The target is an alpha-N-acetylgalactosamine-specific lectin-like protein from Asterias.

Target sequence: MYENPSCPESWHYWGNSCYMITETTFTWADAKDECRNLGGVLGVPSSDQENEFILQLVKHKEPVWLDCNDQEVEGNWKCREGNVEVAYRNWYSTEPNNQEGDEDCAALNKGLGNENQWHDGSCSREERALCKMADRPLLHV

Starting minibinder sequence: NHRGKDGNFTPSERAQLEAVYRRFERVMYARRRAERAGSPAAAALARQEERLDQEYDRLENYFLQ

Structure prediction before any mutation:
């Protein structure tokens, strides 16, 4: 057996994984479904290095959904990559702040001083999605 | 003067960058609504959105000098 890491067309390789940011926008729940339909999961960084790489993929200042929410218990944020809990956090200084009482989902955005920071927002907003999957070995035949 | 891609801006610089970002954000959502509605305003909003995106970058670069 031989493994040669690769990513699908339009996906970007980093750290044994493949990443893409969707061209269209989705609610948070639909973003999870879209990433799954594409063969991956809605992403969430697990380190400063991964967070910085994801920010390099963001070409505009539009927010990008991450797989973090506190919908089950207000104030108790759960971030997951697939079914695996991720402990890393990178909130903007006053976030999460749950303005309006329905800002239960997390997004990454590039526009606030390049501080590599997350914001909470309404899960019903439509934003681009960060999709992540493991790299795929290219099997030689 | 602090400078780098780590975002060590003064409070005044951060406030100015945030103000431009919030204008960009409002225009971006308005552009999306106009596109969904088929409004002829969508093209003008897209141009305004692009100008604000560029304004943010120019201001940020100015502060990083």
């Amino acid at each position: 057996m031989y493994e040669n890491p690769s990513c699908p067309e339009s996906w970007h390789y980093w750290g044994n994984s493949c990443y893409m940011i969707t061209e269209t926008t989705f609610t948070w729940a639909d973003a999870k479904d879209e990433c799954r339909n594409l063969g991956g999961v809605l992403g969430v960084p697990s380190s400063d290095q991964e967070n910085e790489f994801i920010l390099q993929l963001v070409k505009h200042k539009e927010p990008v959904w991450l797989d973090c929410n506190d919908q089950e218990v207000e104030g108790n944020w759960k971030c997951r990559e697939g079914n695996v809990e991720v402990a890393y956090r990178n909130w903007y200084s006053t976030e999460p702040n749950n303005q309006e009482g329905d800002e239960d989902c997390a997004a990454l955005n590039k526009g606030l001083g390049n501080e590599n920071q997350w914001h909470d927002g309404s899960c019903s907003r439509e934003e681009r999605a960060l999709c992540k999957m493991a790299d795929r070995p290219l099997l030689h035949v | 003067n602090h400078r780098g891609k780590d975002g060590n801006f003064t409070p005044s610089e951060r406030a100015q960058l945030e103000a431009v970002y919030r204008r960009f954000e409002r225009v971006m959502y308005a552009r999306r609504r106009a596109e969904r509605a088929g409004s002829p305003a969508a093209a003008a909003l897209a141009r305004q959105e692009e100008r604000l995106d560029q304004e943010y970058d120019r201001l940020e670069n100015y502060f990083l000098q």

Every structure and binding outcome here comes from prediction, and none has been measured.

The first candidate changes the binder's glycine 7 to arginine, and predicted affinity stays about the same. This loop position only grazes target Asn114 and Glu115, and the arginine finds no lasting partner, while binder Arg14 loses its salt bridge to target Glu115. The starting design remains the parent, the design to which new mutations are added.

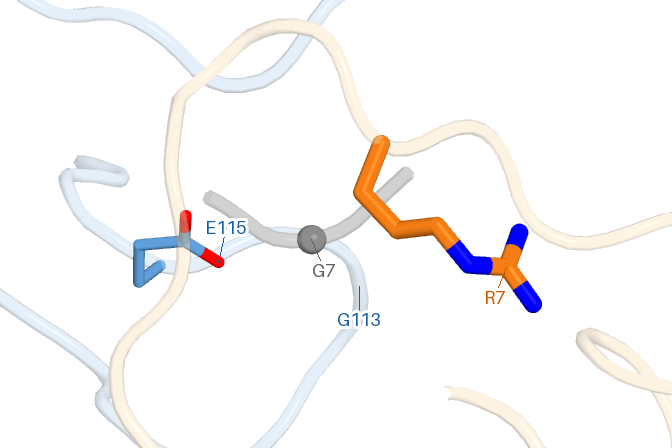
Glycine 7 to arginine, with the old residue in gray, the new one in orange, and target Gly113 and Glu115 in blue. Throughout, dashed lines are the polar contacts of just the one model drawn; the text counts only contacts that most of the models share.

Combining arginine 31 to lysine, arginine 32 to methionine, tyrosine 56 to histidine and glutamate 60 to arginine is predicted to diminish binding sharply. In the parent, both arginines form salt bridges with target Glu62, Arg32 also reaches target Glu127, and Tyr56 rests against target Lys61 and Gly111. Methionine cannot replace a positive charge, and histidine offers a smaller ring. The candidate cannot be placed reliably on the target, however, so these are only possible causes.

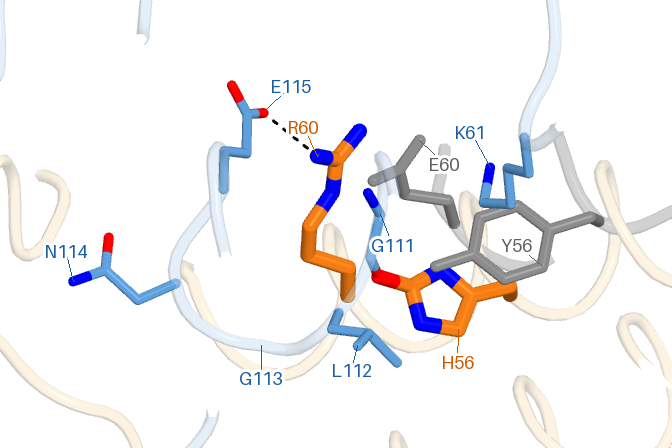
Tyrosine 56 to histidine and glutamate 60 to arginine, with target Lys61 and Gly111 through Glu115.

With phenylalanine 24 to tyrosine, the binder is predicted to bind more tightly. The old ring, on the first helix, lies against target Lys61 and Glu62, and the new one keeps the Lys61 contact. Elsewhere, binder Tyr56 gains contact with target Leu112, while binder Met28 loses target Pro63. A hydroxyl may suit this charged neighborhood, but it makes no evident hydrogen bond, so the contacts do not fully explain the gain. This candidate becomes the parent.

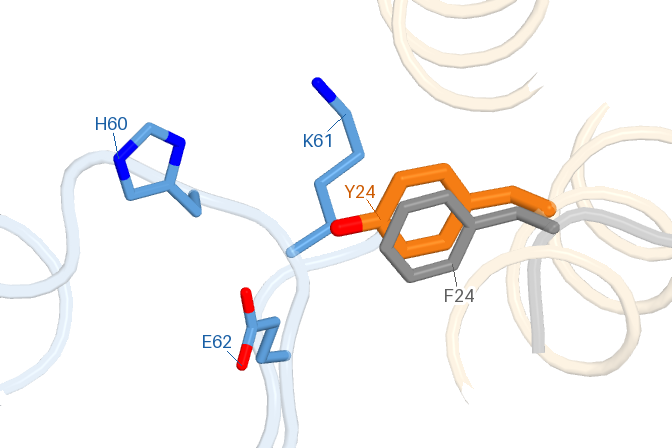
Phenylalanine 24 to tyrosine, beside target His60, Lys61 and Glu62.

Aspartate 6 to proline is predicted to be tolerated, with no clear gain. The aspartate sits in a binder loop with no stable partner, and proline merely brushes target Glu115 and Gln117. Binder Tyr56 loses its contact with target Leu112, which suggests that this contact matters little. The parent is kept.

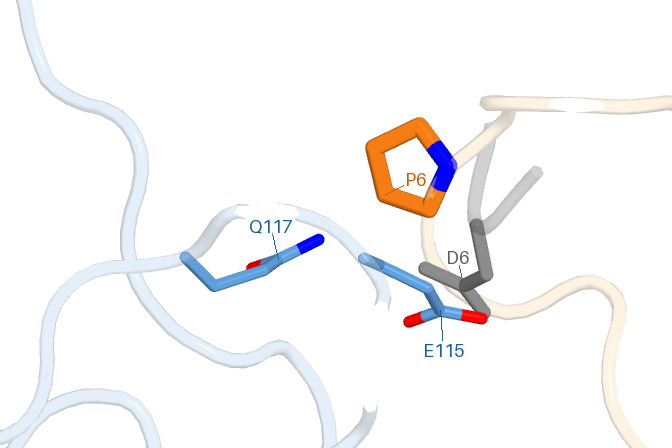
Aspartate 6 to proline, near target Glu115 and Gln117.

The next candidate carries tyrosine 21 to leucine, tyrosine 29 to phenylalanine, arginine 32 to histidine and glutamate 60 to proline, and it ranks far lower. The parent's Tyr21 hydrogen-bonds to target Asn109 and the Lys61 backbone, while its Tyr29 and Arg32 both engage target Glu127. The replacements remove both hydroxyls and most of the charge at position 32, and proline may distort the second helix. Any of these could explain why no convincing complex emerges.

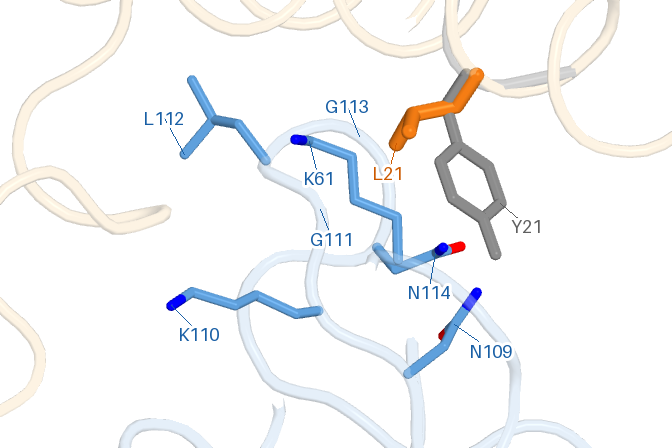
Tyrosine 21 to leucine, overlaid on the parent's pose, with target Lys61 and Asn109 through Asn114.

Predicted affinity decreases steeply with aspartate 6 to asparagine, arginine 31 to leucine, glutamate 49 to lysine and aspartate 57 to phenylalanine. In the parent, Arg31 pairs with target Glu62 and Asp57 with target Lys61, and hydrophobic side chains can form neither salt bridge. Lysine at binder position 49 might be expected to suit the nearby target Glu62, but any benefit is hidden in a candidate whose position on the target is uncertain.

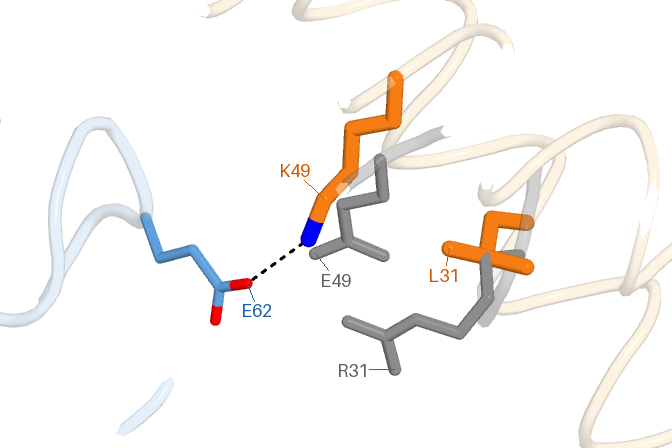
Glutamate 49 to lysine and arginine 31 to leucine, around target Glu62.

Methionine 28 to alanine together with arginine 31 to proline is predicted to be severely damaging. Both parent residues meet target Glu62, the methionine by packing and the arginine by charge. Alanine has little reach, and proline lacks both the charge and the backbone amide hydrogen that a helix uses. Lost contacts or a disturbed first helix could account for the lack of a dependable binding mode.

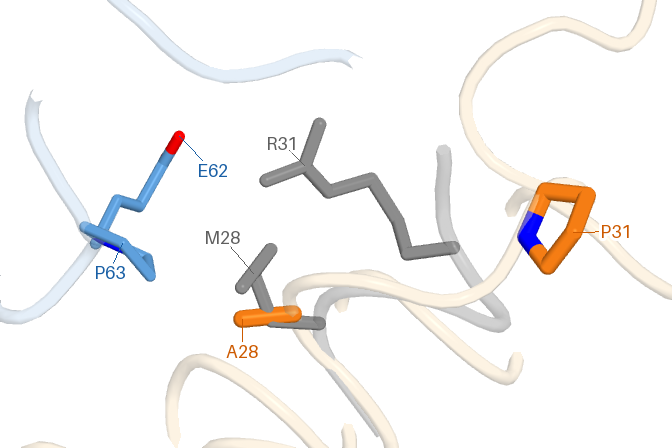
Methionine 28 to alanine and arginine 31 to proline, overlaid on the parent's pose, with target Glu62 and Pro63.

Changing only arginine 32 to alanine gives a binder predicted to bind much more weakly. The arginine forms salt bridges with target Glu62 and Glu127 and a hydrogen bond to the Glu126 backbone, and without it the binder has no well-defined placement. This mutation stands alone, so the loss can be assigned to it. The long, positively charged side chain probably anchors the binder between two acidic target loops.

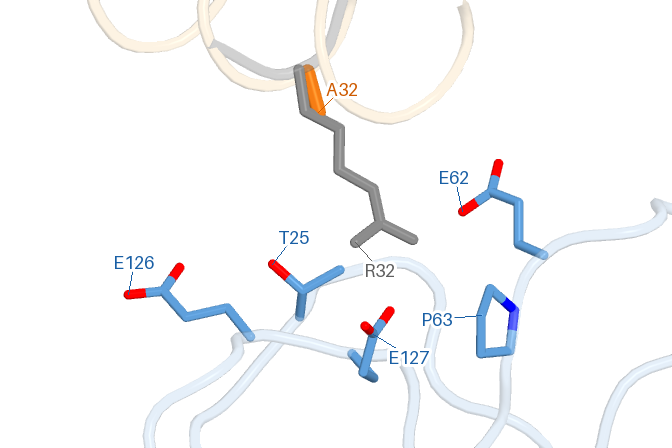
Arginine 32 to alanine, overlaid on the parent's pose, with target residues including Glu62, Glu126 and Glu127.

A candidate with aspartate 6 to asparagine and tyrosine 56 to phenylalanine ranks about level with the parent. Phenylalanine still lies against target Lys61 and Gly111, although it gives up the packing and backbone hydrogen bond with target Leu112. The asparagine hardly reaches target Asn114. At binder position 56, then, the ring seems more important than the hydroxyl. Neither mutation is carried forward.

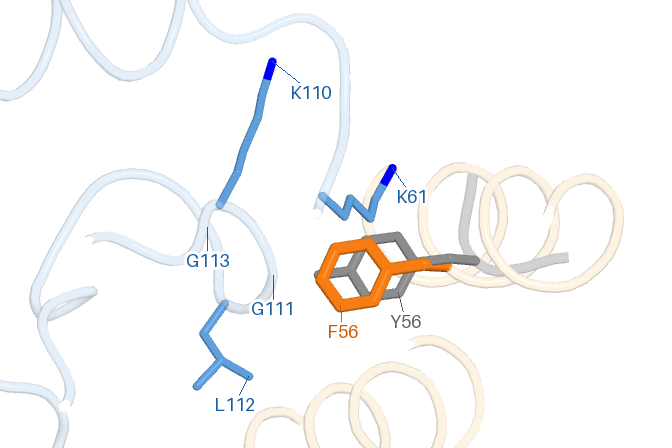
Tyrosine 56 to phenylalanine, with target Lys61 and Lys110 through Gly113.

Arginine 22 to glutamate, paired with tyrosine 24 to arginine, is predicted to diminish binding greatly. The parent's Arg22 only skims target His119, whereas its Tyr24 leans on target Lys61. An arginine at 24 would remove the ring and put a positive charge beside that lysine. This is a plausible cause, but with two mutations and no trustworthy complex it remains an inference.

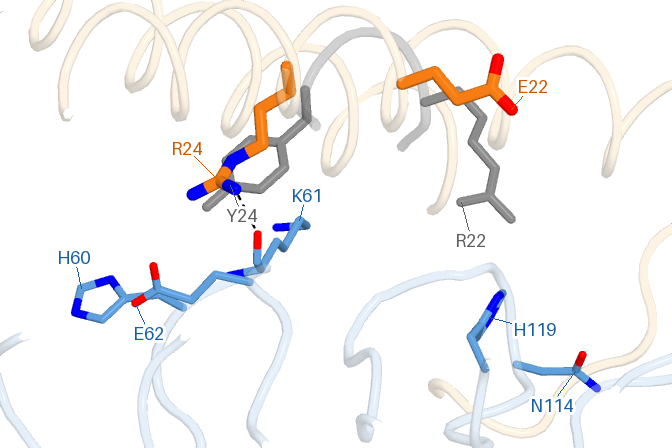
Arginine 22 to glutamate and tyrosine 24 to arginine, with target residues including Lys61, Glu62 and His119.

With tyrosine 21 to glutamate and arginine 32 to leucine, the design ranks far lower. Leucine cannot make the salt bridges to target Glu62 and Glu127, and glutamate lacks the ring that meets target Lys61 and Asn109. No clear docking emerges. Removing binder Arg32 has already had this effect alone, so the result says little about position 21.

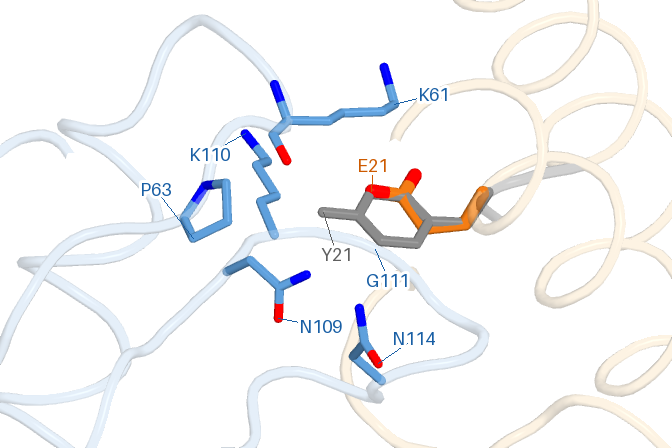
Tyrosine 21 to glutamate, overlaid on the parent's pose, with target residues including Lys61, Asn109 and Gly111.

Methionine 28 to tyrosine brings a large decrease in predicted affinity. The ring keeps contact with target Glu62 and adds Pro63, and binder Asp53 gains a hydrogen bond to target His60. However, binder Arg31 and Arg32 both lose their salt bridges to target Glu62, and binder Tyr21 loses its hydrogen bond to the target's Lys61 backbone. The bulkier side chain appears to gain packing at the expense of its neighbors' more valuable interactions.

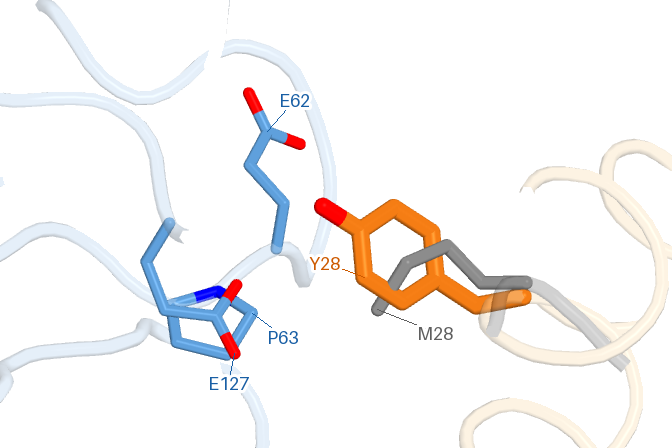
Methionine 28 to tyrosine, with target Glu62, Pro63 and Glu127.

Together, methionine 28 to isoleucine, arginine 31 to histidine, aspartate 53 to glutamate and glutamate 60 to aspartate are predicted to be highly damaging. The parent holds target Glu62 with Met28 and Arg31, and target Lys61 with Asp53. The swaps look mild, but isoleucine branches near the backbone, histidine is shorter and mostly neutral, and glutamate reaches farther than aspartate. The modelled complex is too uncertain to show which difference matters.

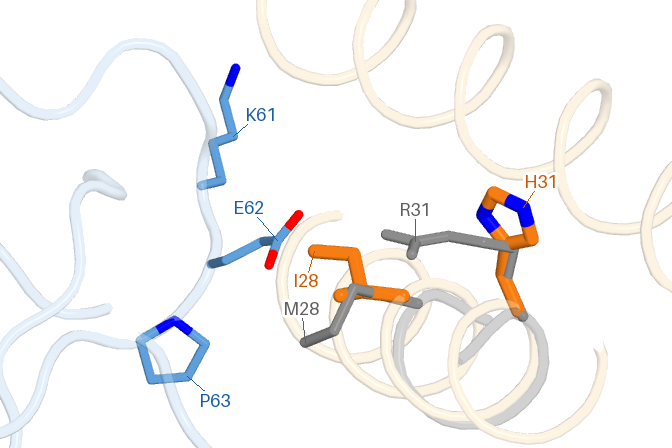
Methionine 28 to isoleucine and arginine 31 to histidine, overlaid on the parent's pose, with target Lys61, Glu62 and Pro63.

A binder bearing tyrosine 56 to alanine and aspartate 57 to glutamate is predicted to bind far more weakly. Alanine removes the ring that covers target Lys61, Gly111 and Leu112, and glutamate lengthens the acid paired with Lys61. Since phenylalanine is tolerated at binder position 56, losing the ring is a reasonable suspect. There is no reliable structure to check, though, and the longer acid may contribute.

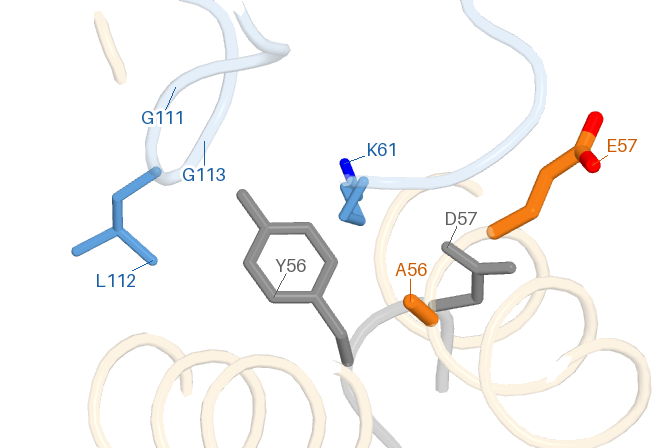
Tyrosine 56 to alanine and aspartate 57 to glutamate, with target Lys61 and Gly111 through Gly113.

Glutamate 25 to leucine with aspartate 53 to serine is predicted to boost binding. Where the glutamate has no consistent partner, leucine settles against target Pro63, a good nonpolar match. Serine replaces the salt bridge to target Lys61 with side-chain and backbone hydrogen bonding. The binder also shifts on the target, so the gain may come from either mutation or from the new fit they produce together. Both pass into the new parent.

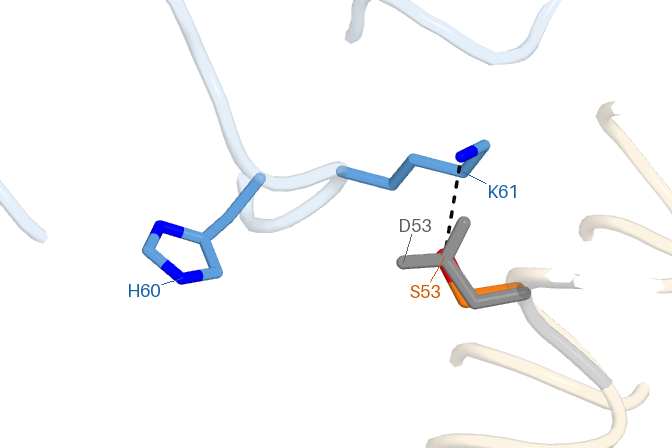
Aspartate 53 to serine, beside target His60 and Lys61.

Glycine 7 to glutamate and glutamate 60 to glutamine leave predicted affinity essentially unchanged. Binder position 7 gains a glancing contact with target Asn114, while position 60 trades its own faint contact with Asn114 for one with target Gly113. Both appear peripheral, and the parent stays as it is.

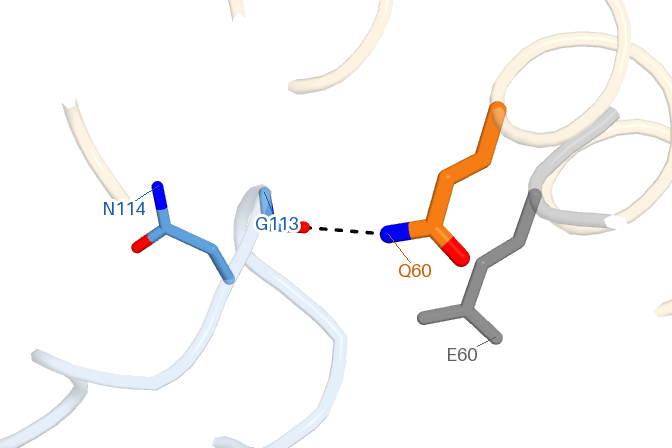
Glutamate 60 to glutamine, near target Gly113 and Asn114.

When glycine 7 to alanine, asparagine 8 to aspartate, tyrosine 21 to leucine and tyrosine 29 to asparagine are combined, predicted affinity decreases greatly. The parent's Tyr21 nestles among target Lys61, Asn109, Gly111 and Leu112, and its Tyr29 lies along target Arg125 and hydrogen-bonds to Glu127. The two binder loop positions make little contact, so the missing tyrosines are the likelier reason that this candidate finds no secure placement.

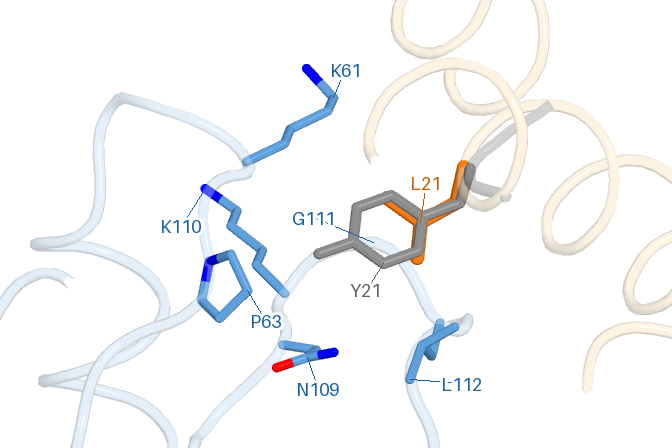
Tyrosine 21 to leucine, overlaid on the parent's pose, with target Lys61, Pro63 and Asn109 through Leu112.

The candidate with aspartate 6 to histidine, phenylalanine 9 to threonine, glutamate 18 to aspartate and glutamate 49 to glutamine ranks higher. The parent's Glu49 puts a negative charge near target Glu62, whereas neutral glutamine hydrogen-bonds to it, plausibly turning repulsion into attraction. Binder Asp18 keeps the hydrogen bond to target Tyr92 but not the packing, His6 has no steady partner, and Thr9 gives up contact with target Gly113 and Asn114. Elsewhere, binder Tyr24 and Met28 gain packing against target Glu62 and Pro63 respectively, while binder Tyr56 loses its hydrogen bond to the target's Gly113 backbone. No mutation can be credited alone, and all four are kept.

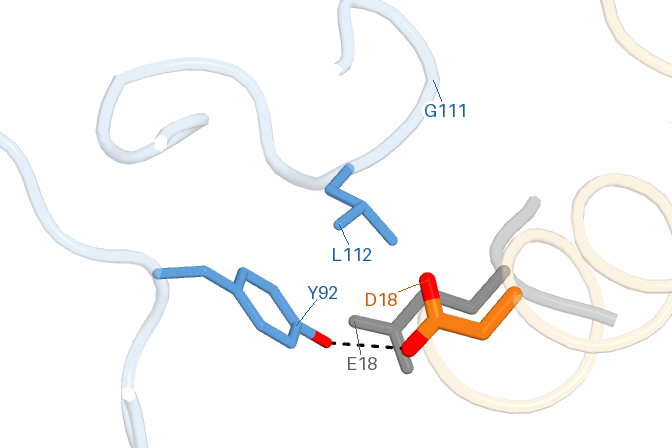
Glutamate 18 to aspartate, with target Tyr92, Gly111 and Leu112.

This candidate is the best overall. It ranks far higher than the starting design and has a confidently predicted interface. Its new residues are His6, Thr9, Asp18, Tyr24, Leu25, Gln49 and Ser53.

Final sequence: NHRGKHGNTTPSERAQLDAVYRRYLRVMYARRRAERAGSPAAAALARQQERLSQEYDRLENYFLQ

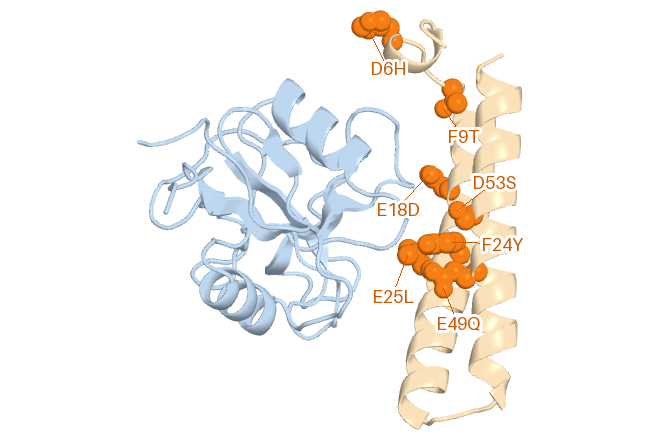
The final complex, with the target in pale blue, the binder in pale orange, and side chains that differ from the start as orange spheres.

The predictions favor a binder that surrounds target Lys61, Glu62 and Pro63 while reaching across to Glu127. On the binder's first helix, the clearest requirement is arginine at 32, spanning the two target glutamates. Binder Arg31, Tyr21 and Tyr29 also look worth keeping, although each is changed only alongside other mutations. Tyrosine is favored over phenylalanine at 24, and flexible methionine over tyrosine at 28. On the second helix, an aromatic ring at 56 and aspartate at 57 appear to suit target Lys61. Combined mutations support leucine at 25 against target Pro63, a neutral amide at 49 beside target Glu62, and a small polar residue at 53.

The predictions disfavor removing the charges that meet the target's glutamates or crowding them with a bulky neighbor. Less directly, they argue against stripping away interface rings, putting proline in the helices, or placing a positive charge at binder position 24. Binder positions 6, 7 and 60 accept some variation but show little predicted benefit from it.